Client: The target is a dinitrogenase iron-molybdenum cofactor protein from Spirochaetota: MEQKKMKIAFPSNDRKHVEEHFGHAKEFVFCTLENGKVEATEYVTPPAHAPGVIPAFVHEQGASAIITGGMGGMAVDIFKGHGIDVILGATGTIEENLETFIKGDLESTGSVCDHSHDHG

The starting antibody Fv, numbered sequentially along each chain, is: VH: QVQLQESGPGLVKPSQTLSLTCSFSGFSPDEVLQLLGWIRQPSGKGLEWLAHINVEDETRYNPSLKSRLTISKDTSKNQVSLKITSVTAADTAVYFCARLFRYFSKDTSWGQGTLVTVSS VL: DIQMTQSTSSLSASVGDRVTITCRASQSVFDYLNWYQQKPGKAVKLLIYWASNLQSGVPSRFSGSGSGTDYTLTISSLQQEDFATYFCQQNNRAPFTFGQGTKLEIK

This is the structural model for those sequences.
């Protein structure tokens, strides 16, 4: 059987922890999943923050989902428009969040931030 | 082509154990993020999620029924099974097997359902 | 557990009508909300996922909207084949609970 391959994006400032706000991170960590395992990890510097720019960047990297602490409602809509799933309220390490995600147990929590001037 | 087909006893007497099997094809039982599960619908009533099992064989059950439910997966046979102990007339329903996703729900698929009647 | 409520159990409508079906969650589900169509003797069909995303092969007259706890399914111009029962379901947190269903009947 062919195995489904997907890429998960995490905003991070230290390559270990998920950042609270996707738009302020120094880097994005992209984890490629294949056959239930992490097959690759990439670290990419995002472009300068501007409305719609980060979602387009994440889309161009081929991500299927983004896992972050928070995100404004307009940004959520832009990610959805790219077909990118959004999980909010994440804390802790990328590894812990990815493990929970693979099990299907990572739920969105917290509040959608309203930062319309930050996200367009 | 994704297919799921339920198989069950049709008629079960009160106090007995109801055993259901779902045979599937067109996807792997071990796909990442996939949840294989069971949903039922009593006649003229709504849908009730019963249980699911993930790629790591971790199980989740509807709390209202969990003491009576057991879900299991046989990856070598492409099957997922459900047992319900101590059945009553309230367990009379159409039982559906489903391929579910918490994320990327577009790949969700249901079987046609099988009727189980609990009657003496 | 997250309770899903469809306050309307049945609707009567005519071909060509605009129909709106509502669904309320007992707590926020962060747009992890699906809409299904069920016809007697047919497999359950996914229409809308993630609150507003139209499933491939579903006619564009179907749309989903809402956020937080309140969601709607809209059929902009009802067709003969749309008479069915419609269910919402949240998939943010297990157990993945369903609304009671709304039966759409021909007037």
């Amino acid at each position: 059987m062919e195995q489904k391959k997907m890429k998960i994006a995490f905003p991070s400032n230290d390559r270990k922890h998920v950042e609270e706000h996707f738009g302020h991170a120094k880097e994005f960590v992209f984890c490629t999943l294949e056959n239930g395992k992490v097959e690759a990890t990439e670290y990419v510097t995002p472009p300068a923050h501007a409305p719609g720019v980060i979602p387009a960047f994440v889309h161009e990297q081929g991500a299927s989902a983004i896992i972050t602490g928070g995100m404004g409602g307009m940004a959520v809509d832009i990610f959805k428009g790219h077909g990118i799933d959004v999980i909010l309220g994440a804390t802790g390490t990328i590894e812990e969040n990815l493990e929970t995600f693979i099990k299907g147990d990572l739920e969105s929590t917290g509040s959608v931030c309203d930062h319309s001037h930050d996200h367009g | 082509q994704v297919q799921l087909q339920e198989s069950g006893p049709g008629l079960v007497k009160p106090s007995q154990t109801l055993s259901l099997t779902c045979s599937f094809s067109g996807f792997s039982p071990d796909e990442v993020l996939q949840l294989l599960g069971w949903i039922r619908q009593p006649s003229g009533k709504g849908l009730e999620w019963l249980a699911h099992i993930n790629v790591e064989d971790e199980t989740r059950y509807n709390p209202s029924l969990k003491s009576r439910l057991t879900i299991s997966k046989d990856t070598s046979k492409n099957q997922v099974s459900l047992k319900i102990t101590s059945v009553t007339a309230a367990d009379t329903a159409v039982y559906f097997c489903a391929r579910l996703f918490r994320y990327f729900s577009k790949d969700t698929s249901w079987g046609q359902g099988t009727l189980v009647t609990v009657s003496s | 557990d997250i309770q899903m409520t469809q306050s309307t159990s049945s609707l009567s409508a005519s071909v060509g009508d605009r129909v709106t079906i509502t669904c309320r969650a007992s707590q926020s589900v962060f747009d992890y909300l699906n809409w299904y169509q069920q016809k007697p003797g047919k497999a359950v069909k996914l229409l809308i996922y993630w609150a507003s995303n139209l499933q491939s092969g579903v006619p564009s007259r179907f749309s989903g909207s809402g956020s937080g706890t309140d969601y709607t399914l809209t059929i902009s111009s009802l067709q003969q084949e749309d008479f069915a029962t419609y269910f919402c379901q949240q998939n943010n947190r297990a157990p993945f609970t369903f609304g009671q269903g709304t039966k759409l009947e021909i007037k």

Consultant: The structures and binding effects, however plausible, are computed predictions and not measurements.

Client: Does the antibody bind better with VH phenylalanine 27 to glutamine and VL tyrosine 32 to glycine?

Consultant: No, it is predicted to bind far worse, and no reliable complex emerges. In the starting design, our baseline, VH Phe27 only grazes target Met1, while VL Tyr32 hydrogen-bonds to the backbone of target Val86. Glycine has no side chain to reach it, though losing either ring might also unsettle a loop.

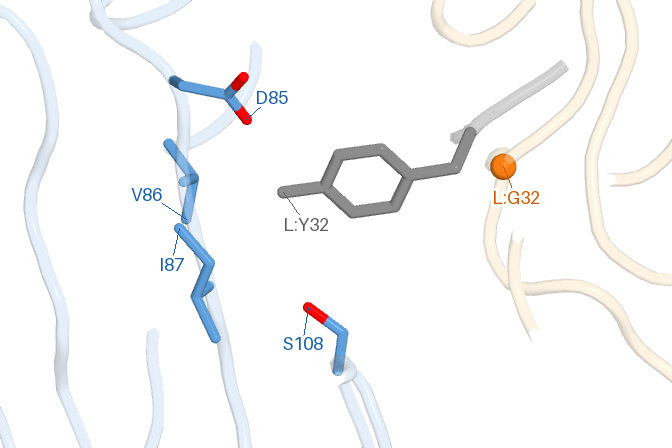
VL tyrosine 32 to glycine is overlaid on the earlier pose near target Asp85 and Val86, with the old side chain gray, the new residue orange and the target blue. Dashes in these pictures mark polar contacts in a single prediction; the text counts only contacts that most of the models share.

Client: In which direction do VH arginine 102 to isoleucine and VH phenylalanine 104 to tryptophan push binding?

Consultant: Sharply downward in the prediction, with no dependable placement. VH Arg102 normally hydrogen-bonds to the target's Leu106 backbone, and VH Phe104 nestles among target Met6, Ser64, Asp85 and Phe101. Isoleucine lacks a polar side chain and tryptophan may be too bulky; either could be responsible.

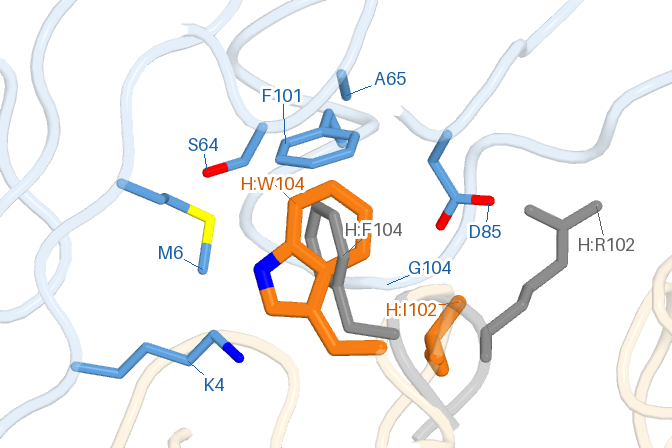
VH arginine 102 to isoleucine and phenylalanine 104 to tryptophan appear with target Met6, Ser64, Asp85 and Phe101.

Client: Is the mutant with VH asparagine 54 to serine and VL tyrosine 32 to leucine predicted to bind more strongly?

Consultant: No, it appears to bind more weakly. Both shorter side chains give up hydrogen bonds to the target backbone, serine at Lys103 and leucine at Val86. VH Glu58 also loses its salt bridge to target Lys103, and VH Val32 comes away from target Gly36 and Ile102.

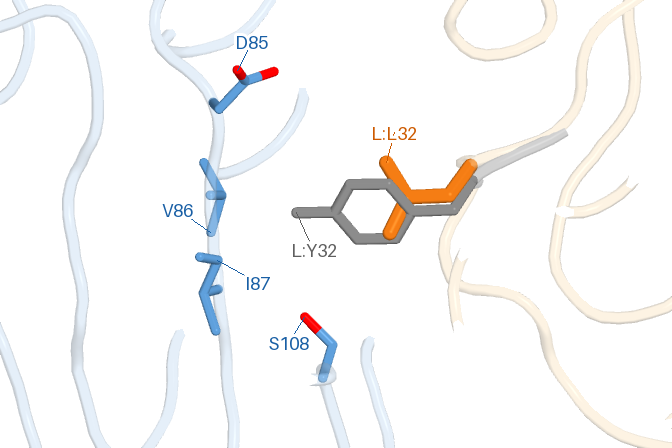
VL tyrosine 32 to leucine is shown beside target Asp85, Val86, Ile87 and Ser108.

Client: Does binding improve with VH tyrosine 103 to leucine and VL phenylalanine 30 to tryptophan?

Consultant: No, predicted binding is worse. VH Leu103 still touches target Ile87 and Phe101 but loses the tyrosine's hydrogen bond to the Leu106 backbone. VL Trp30 reaches target Leu88 and Val112 and bonds to the Ser108 backbone, apparently without making up the difference.

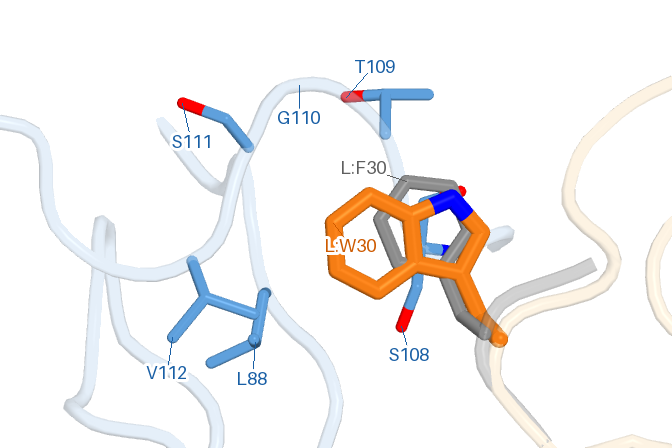
VL phenylalanine 30 to tryptophan is shown with target Leu88 and Ser108 through Val112.

Client: Which way does VH leucine 33 to isoleucine move binding?

Consultant: Strongly upward, by prediction, and this mutant becomes the baseline. In the first VH binding loop, Ile33 stays against target Phe101 and Ile102, leaves Met6, and gains a backbone-to-backbone hydrogen bond with Ile102. Other contacts rearrange: target Asp105 switches its salt bridge from VH Arg60 to VH Arg102, and VH Tyr103 bonds to the target backbone at Phe101 instead of Leu106. Branching closer to the main chain may seat the loop better against this helix.

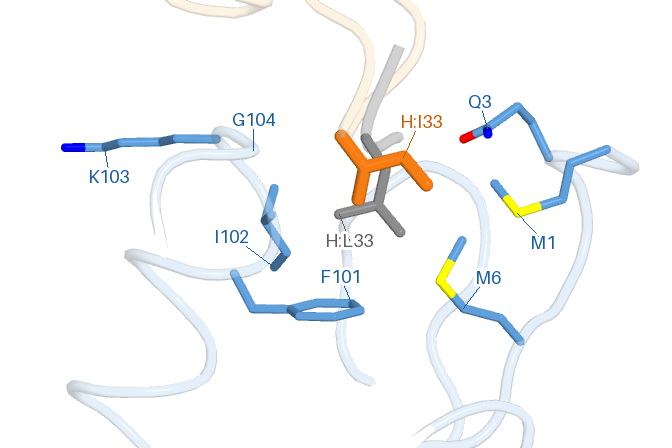
VH leucine 33 to isoleucine appears with target Met6, Phe101 and Ile102.

Client: Is the VH asparagine 54 to glutamate mutant expected to bind more strongly?

Consultant: No, it appears far weaker, and its position on the target is uncertain. VH Asn54 lies against target Lys103 and hydrogen-bonds to Asp105. Glutamate probably brings repulsion, since that aspartate already has the negative VH Glu58 nearby.

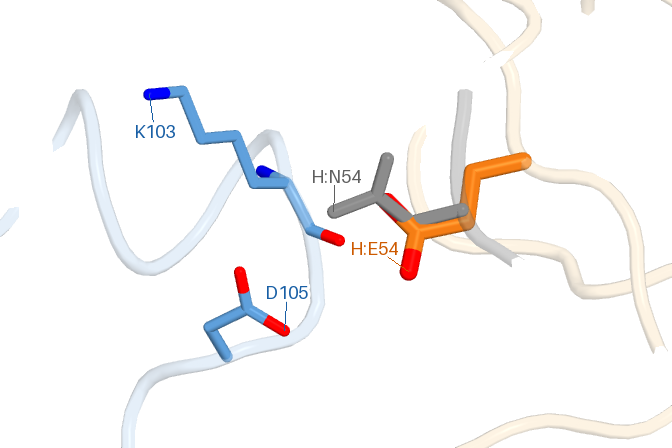
VH asparagine 54 to glutamate is drawn with target Lys103 and Asp105.

Client: Does it bind better with VH arginine 102 to glutamine and VL asparagine 92 to aspartate?

Consultant: No, the prediction is far worse, without a trustworthy complex. Glutamine cannot keep the arginine's salt bridge to target Asp105. Aspartate lacks the amide with which VL Asn92 presumably donates its hydrogen bond to the target's Ser108 backbone. Both replacements make the antibody more negative beside an acidic loop, a plausible cause.

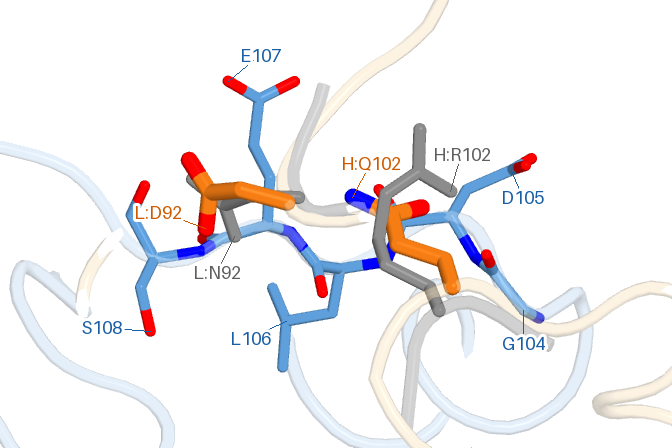
VH arginine 102 to glutamine and VL asparagine 92 to aspartate are overlaid on the earlier pose beside target Gly104 through Ser108.

Client: Where do VH valine 32 to phenylalanine and VH aspartate 107 to asparagine send binding?

Consultant: Upward, as modelled, so both join the baseline. VH Val32 touches target Gly36 and Ile102; the larger ring also reaches Gln3, Met6, Leu33 and Asn35. VH Asp107 has no stable partner at this stage, and asparagine merely brushes target Met1 and Glu2. Broader packing or removal of a negative charge could each contribute.

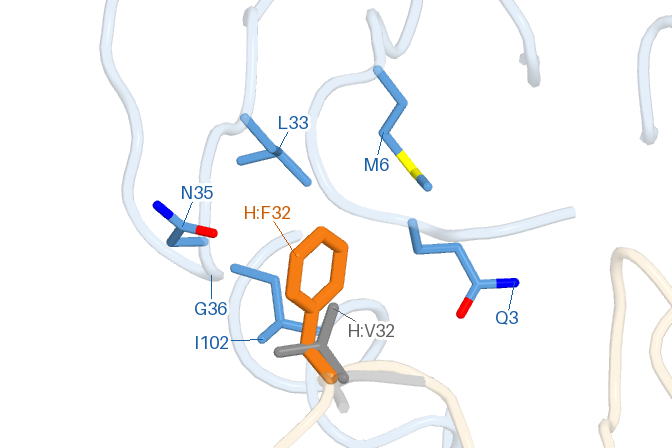
VH valine 32 to phenylalanine appears among target Gln3, Met6, Leu33, Asn35, Gly36 and Ile102.

Client: Is stronger binding predicted for VH asparagine 107 to aspartate with VL phenylalanine 30 to glycine?

Consultant: No, it looks weaker. Glycine gives up the ring's contact with target Ser108, Thr109 and Gly110, while the restored VH aspartate finds no lasting partner. The uncovered loop is a likely cost, although the returning charge may matter too.

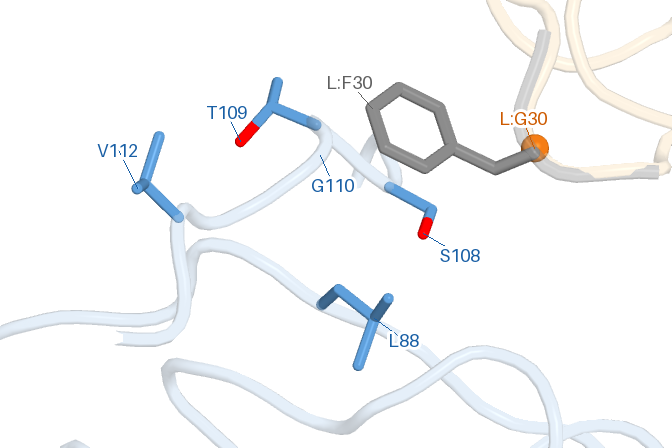
VL phenylalanine 30 to glycine is shown near target Ser108, Thr109 and Gly110.

Client: Is binding better with VH glutamate 58 to glutamine and VL phenylalanine 30 to asparagine?

Consultant: No, it is computed to be worse. Neutralizing VH Glu58 removes a like charge near target Asp105 but sacrifices the salt bridge to Lys103. VL Asn30 trades the ring's broad packing for hydrogen bonds to target Ser108 and Gly110, which may earn little because water competes for them.

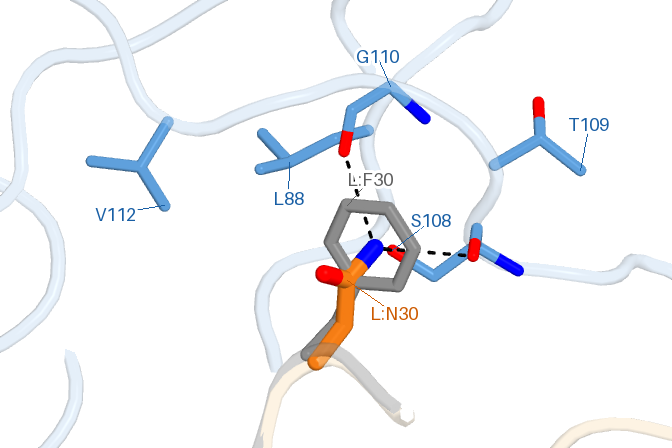
VL phenylalanine 30 to asparagine is drawn beside target Ser108, Thr109 and Gly110.

Client: In which direction does VH arginine 102 to glutamate push binding?

Consultant: Steeply downward in the prediction, leaving no convincing bound arrangement. From the third VH binding loop, Arg102 bonds to the target's Gly104 backbone, pairs with Asp105 and rests against Glu107. Reversing its charge probably turns attraction into repulsion, and here no second replacement shares the blame.

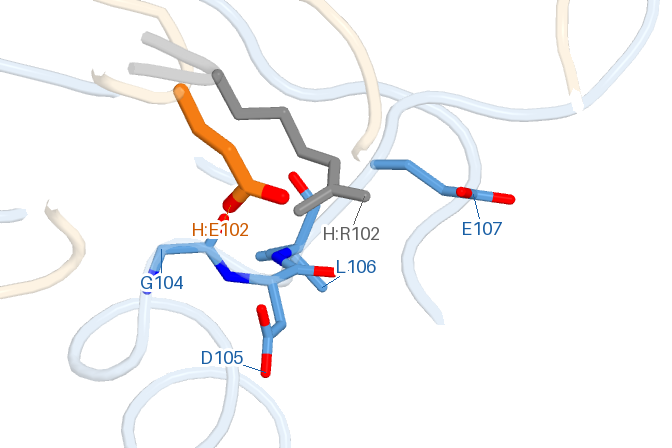
VH arginine 102 to glutamate is overlaid on the earlier pose near target Gly104, Asp105 and Glu107.

Client: Is the VH tyrosine 103 to leucine mutant, on its own, predicted to bind more strongly?

Consultant: No, it appears much weaker. Leucine keeps contact with target Asp85, Ile87 and Phe101, but loses packing against Gly104 and Leu106 and hydrogen bonds to the Phe101 and Leu106 backbone. The site seems to need tyrosine's reach and hydroxyl as well as a greasy surface.

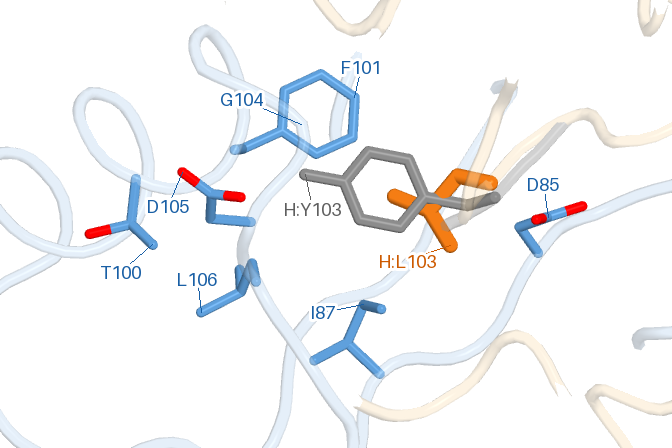
VH tyrosine 103 to leucine appears with target Ile87, Phe101, Gly104 and Leu106.

Client: Does the antibody bind better with VH isoleucine 33 to histidine and VH phenylalanine 104 to tyrosine?

Consultant: No, modelled binding is far worse. VH His33 preserves the isoleucine's contacts. VH Tyr104 gains a hydrogen bond to target Ser64 but loses contact with Ala65 and Asp85, including a backbone hydrogen bond. That casts suspicion on the added hydroxyl, though burying a polar histidine could also be costly.

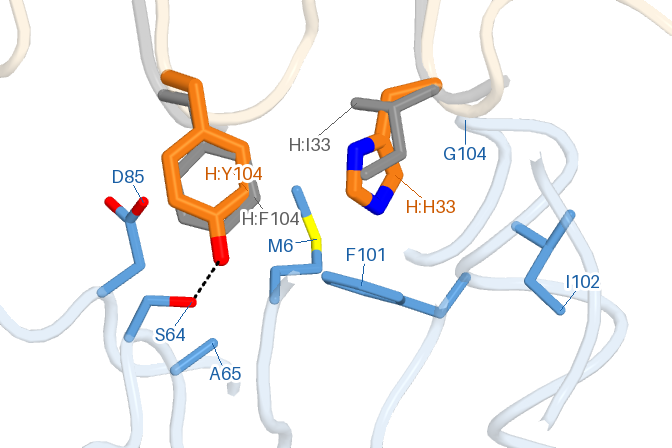
VH isoleucine 33 to histidine and phenylalanine 104 to tyrosine are shown with target Met6, Ser64, Asp85, Phe101 and Ile102.

Client: Which way does binding go with VH leucine 35 to isoleucine and VH arginine 102 to proline?

Consultant: A long way down, by prediction. VH residue 35 only skims the target in either form. VH Pro102 touches target Gly104 but loses the arginine's hydrogen bond there and its salt bridge to Asp105, the likelier cause. VH Asn54 and Glu56 also lose their polar links to target Asp105 and Lys103, respectively.

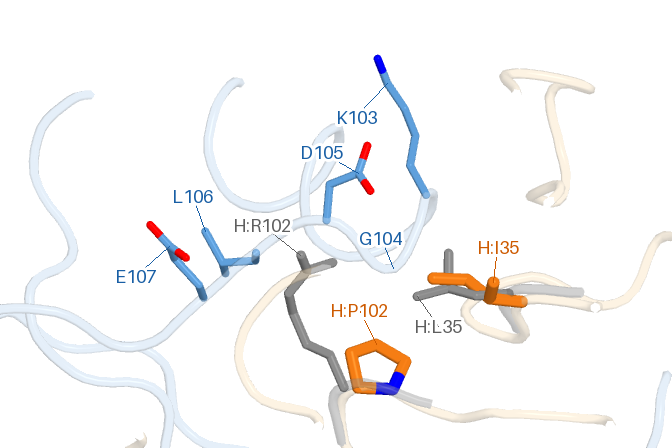
VH leucine 35 to isoleucine and arginine 102 to proline appear beside target Lys103 through Glu107.

Client: Is the mutant with VL phenylalanine 30 to valine and VL tyrosine 32 to arginine predicted to bind more strongly?

Consultant: Yes, it appears stronger, and both replacements enter the baseline. VL Arg32 keeps the hydrogen bond to the target's Val86 backbone and forms a salt bridge with Asp85, where tyrosine offers a hydrogen bond. VL Val30 stays against target Ser108 and Thr109, exchanging Gly110 for Leu88. Charge pairing is an appealing explanation, but the two effects cannot be separated.

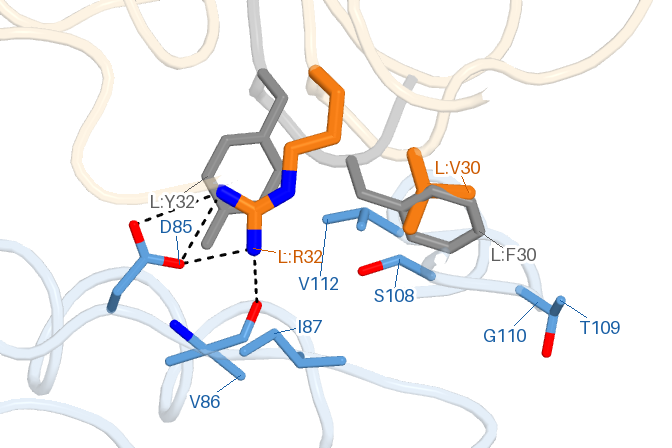
VL phenylalanine 30 to valine and tyrosine 32 to arginine are drawn with target Asp85, Val86, Ser108 and Thr109.

Client: Does binding improve with VH phenylalanine 32 to asparagine?

Consultant: No, it is predicted to be about the same, so phenylalanine stays. Asparagine retains contact with target Ile102 but lets go of Gln3, Leu33, Asn35 and Gly36. The contacts do not explain that tolerance, which cautions against crediting the ring alone for the earlier paired gain.

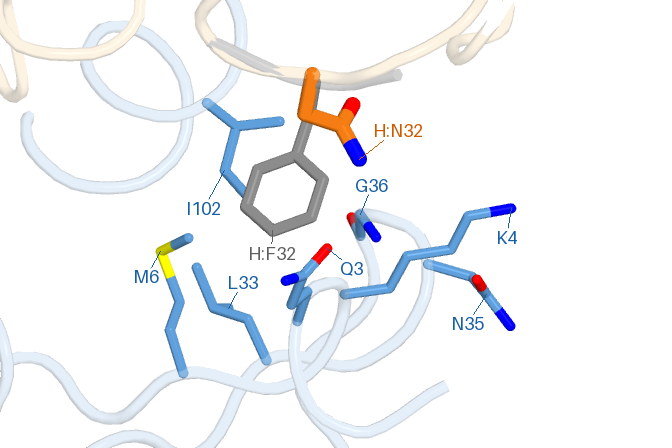
VH phenylalanine 32 to asparagine is shown among target Gln3, Leu33, Asn35, Gly36 and Ile102.

Client: Which design comes out best overall?

Consultant: The one carrying VH Phe32, Ile33 and Asn107 with VL Val30 and Arg32. Its modelled interface is confident, and it is predicted to bind far better than the start: VH: QVQLQESGPGLVKPSQTLSLTCSFSGFSPDEFIQLLGWIRQPSGKGLEWLAHINVEDETRYNPSLKSRLTISKDTSKNQVSLKITSVTAADTAVYFCARLFRYFSKNTSWGQGTLVTVSS VL: DIQMTQSTSSLSASVGDRVTITCRASQSVVDRLNWYQQKPGKAVKLLIYWASNLQSGVPSRFSGSGSGTDYTLTISSLQQEDFATYFCQQNNRAPFTFGQGTKLEIK

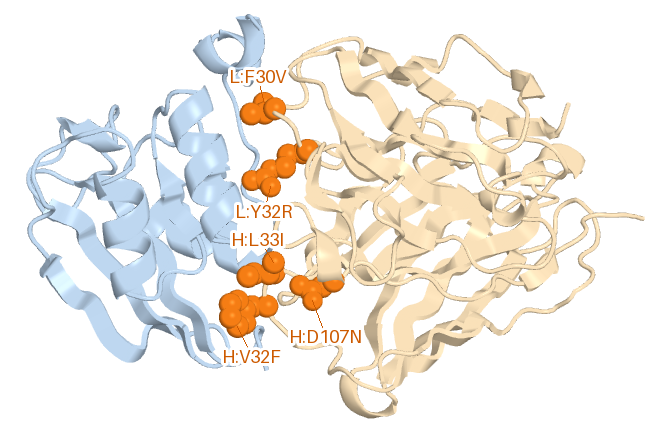
The whole final complex shows the target in pale blue, the antibody in pale orange and the side chains that differ from the start as orange spheres.

Client: What does this target want from a binder?

Consultant: The predictions favor a hydrophobic core around target Phe101, made of branched VH Ile33 and aromatic VH Tyr103 and Phe104, with the tyrosine also bonding to the target backbone. Around it they favor matched charges: VH Arg102 and VL Arg93 at the target's Asp105 and Glu107 loop, VL Arg32 at target Asp85, and VH Glu56 and Glu58 at target Lys103. VL position 30 seems suited to a nonpolar side chain, which need not be large, while VH position 32 tolerates asparagine.

The clearest things to avoid, because single replacements show them, are glutamate at VH 54 or 102 and leucine at VH 103. Paired replacements argue more tentatively against enlarging VH Phe104, taking the positive charge from VH 102, or leaving VL 32 unable to hydrogen-bond to the target backbone.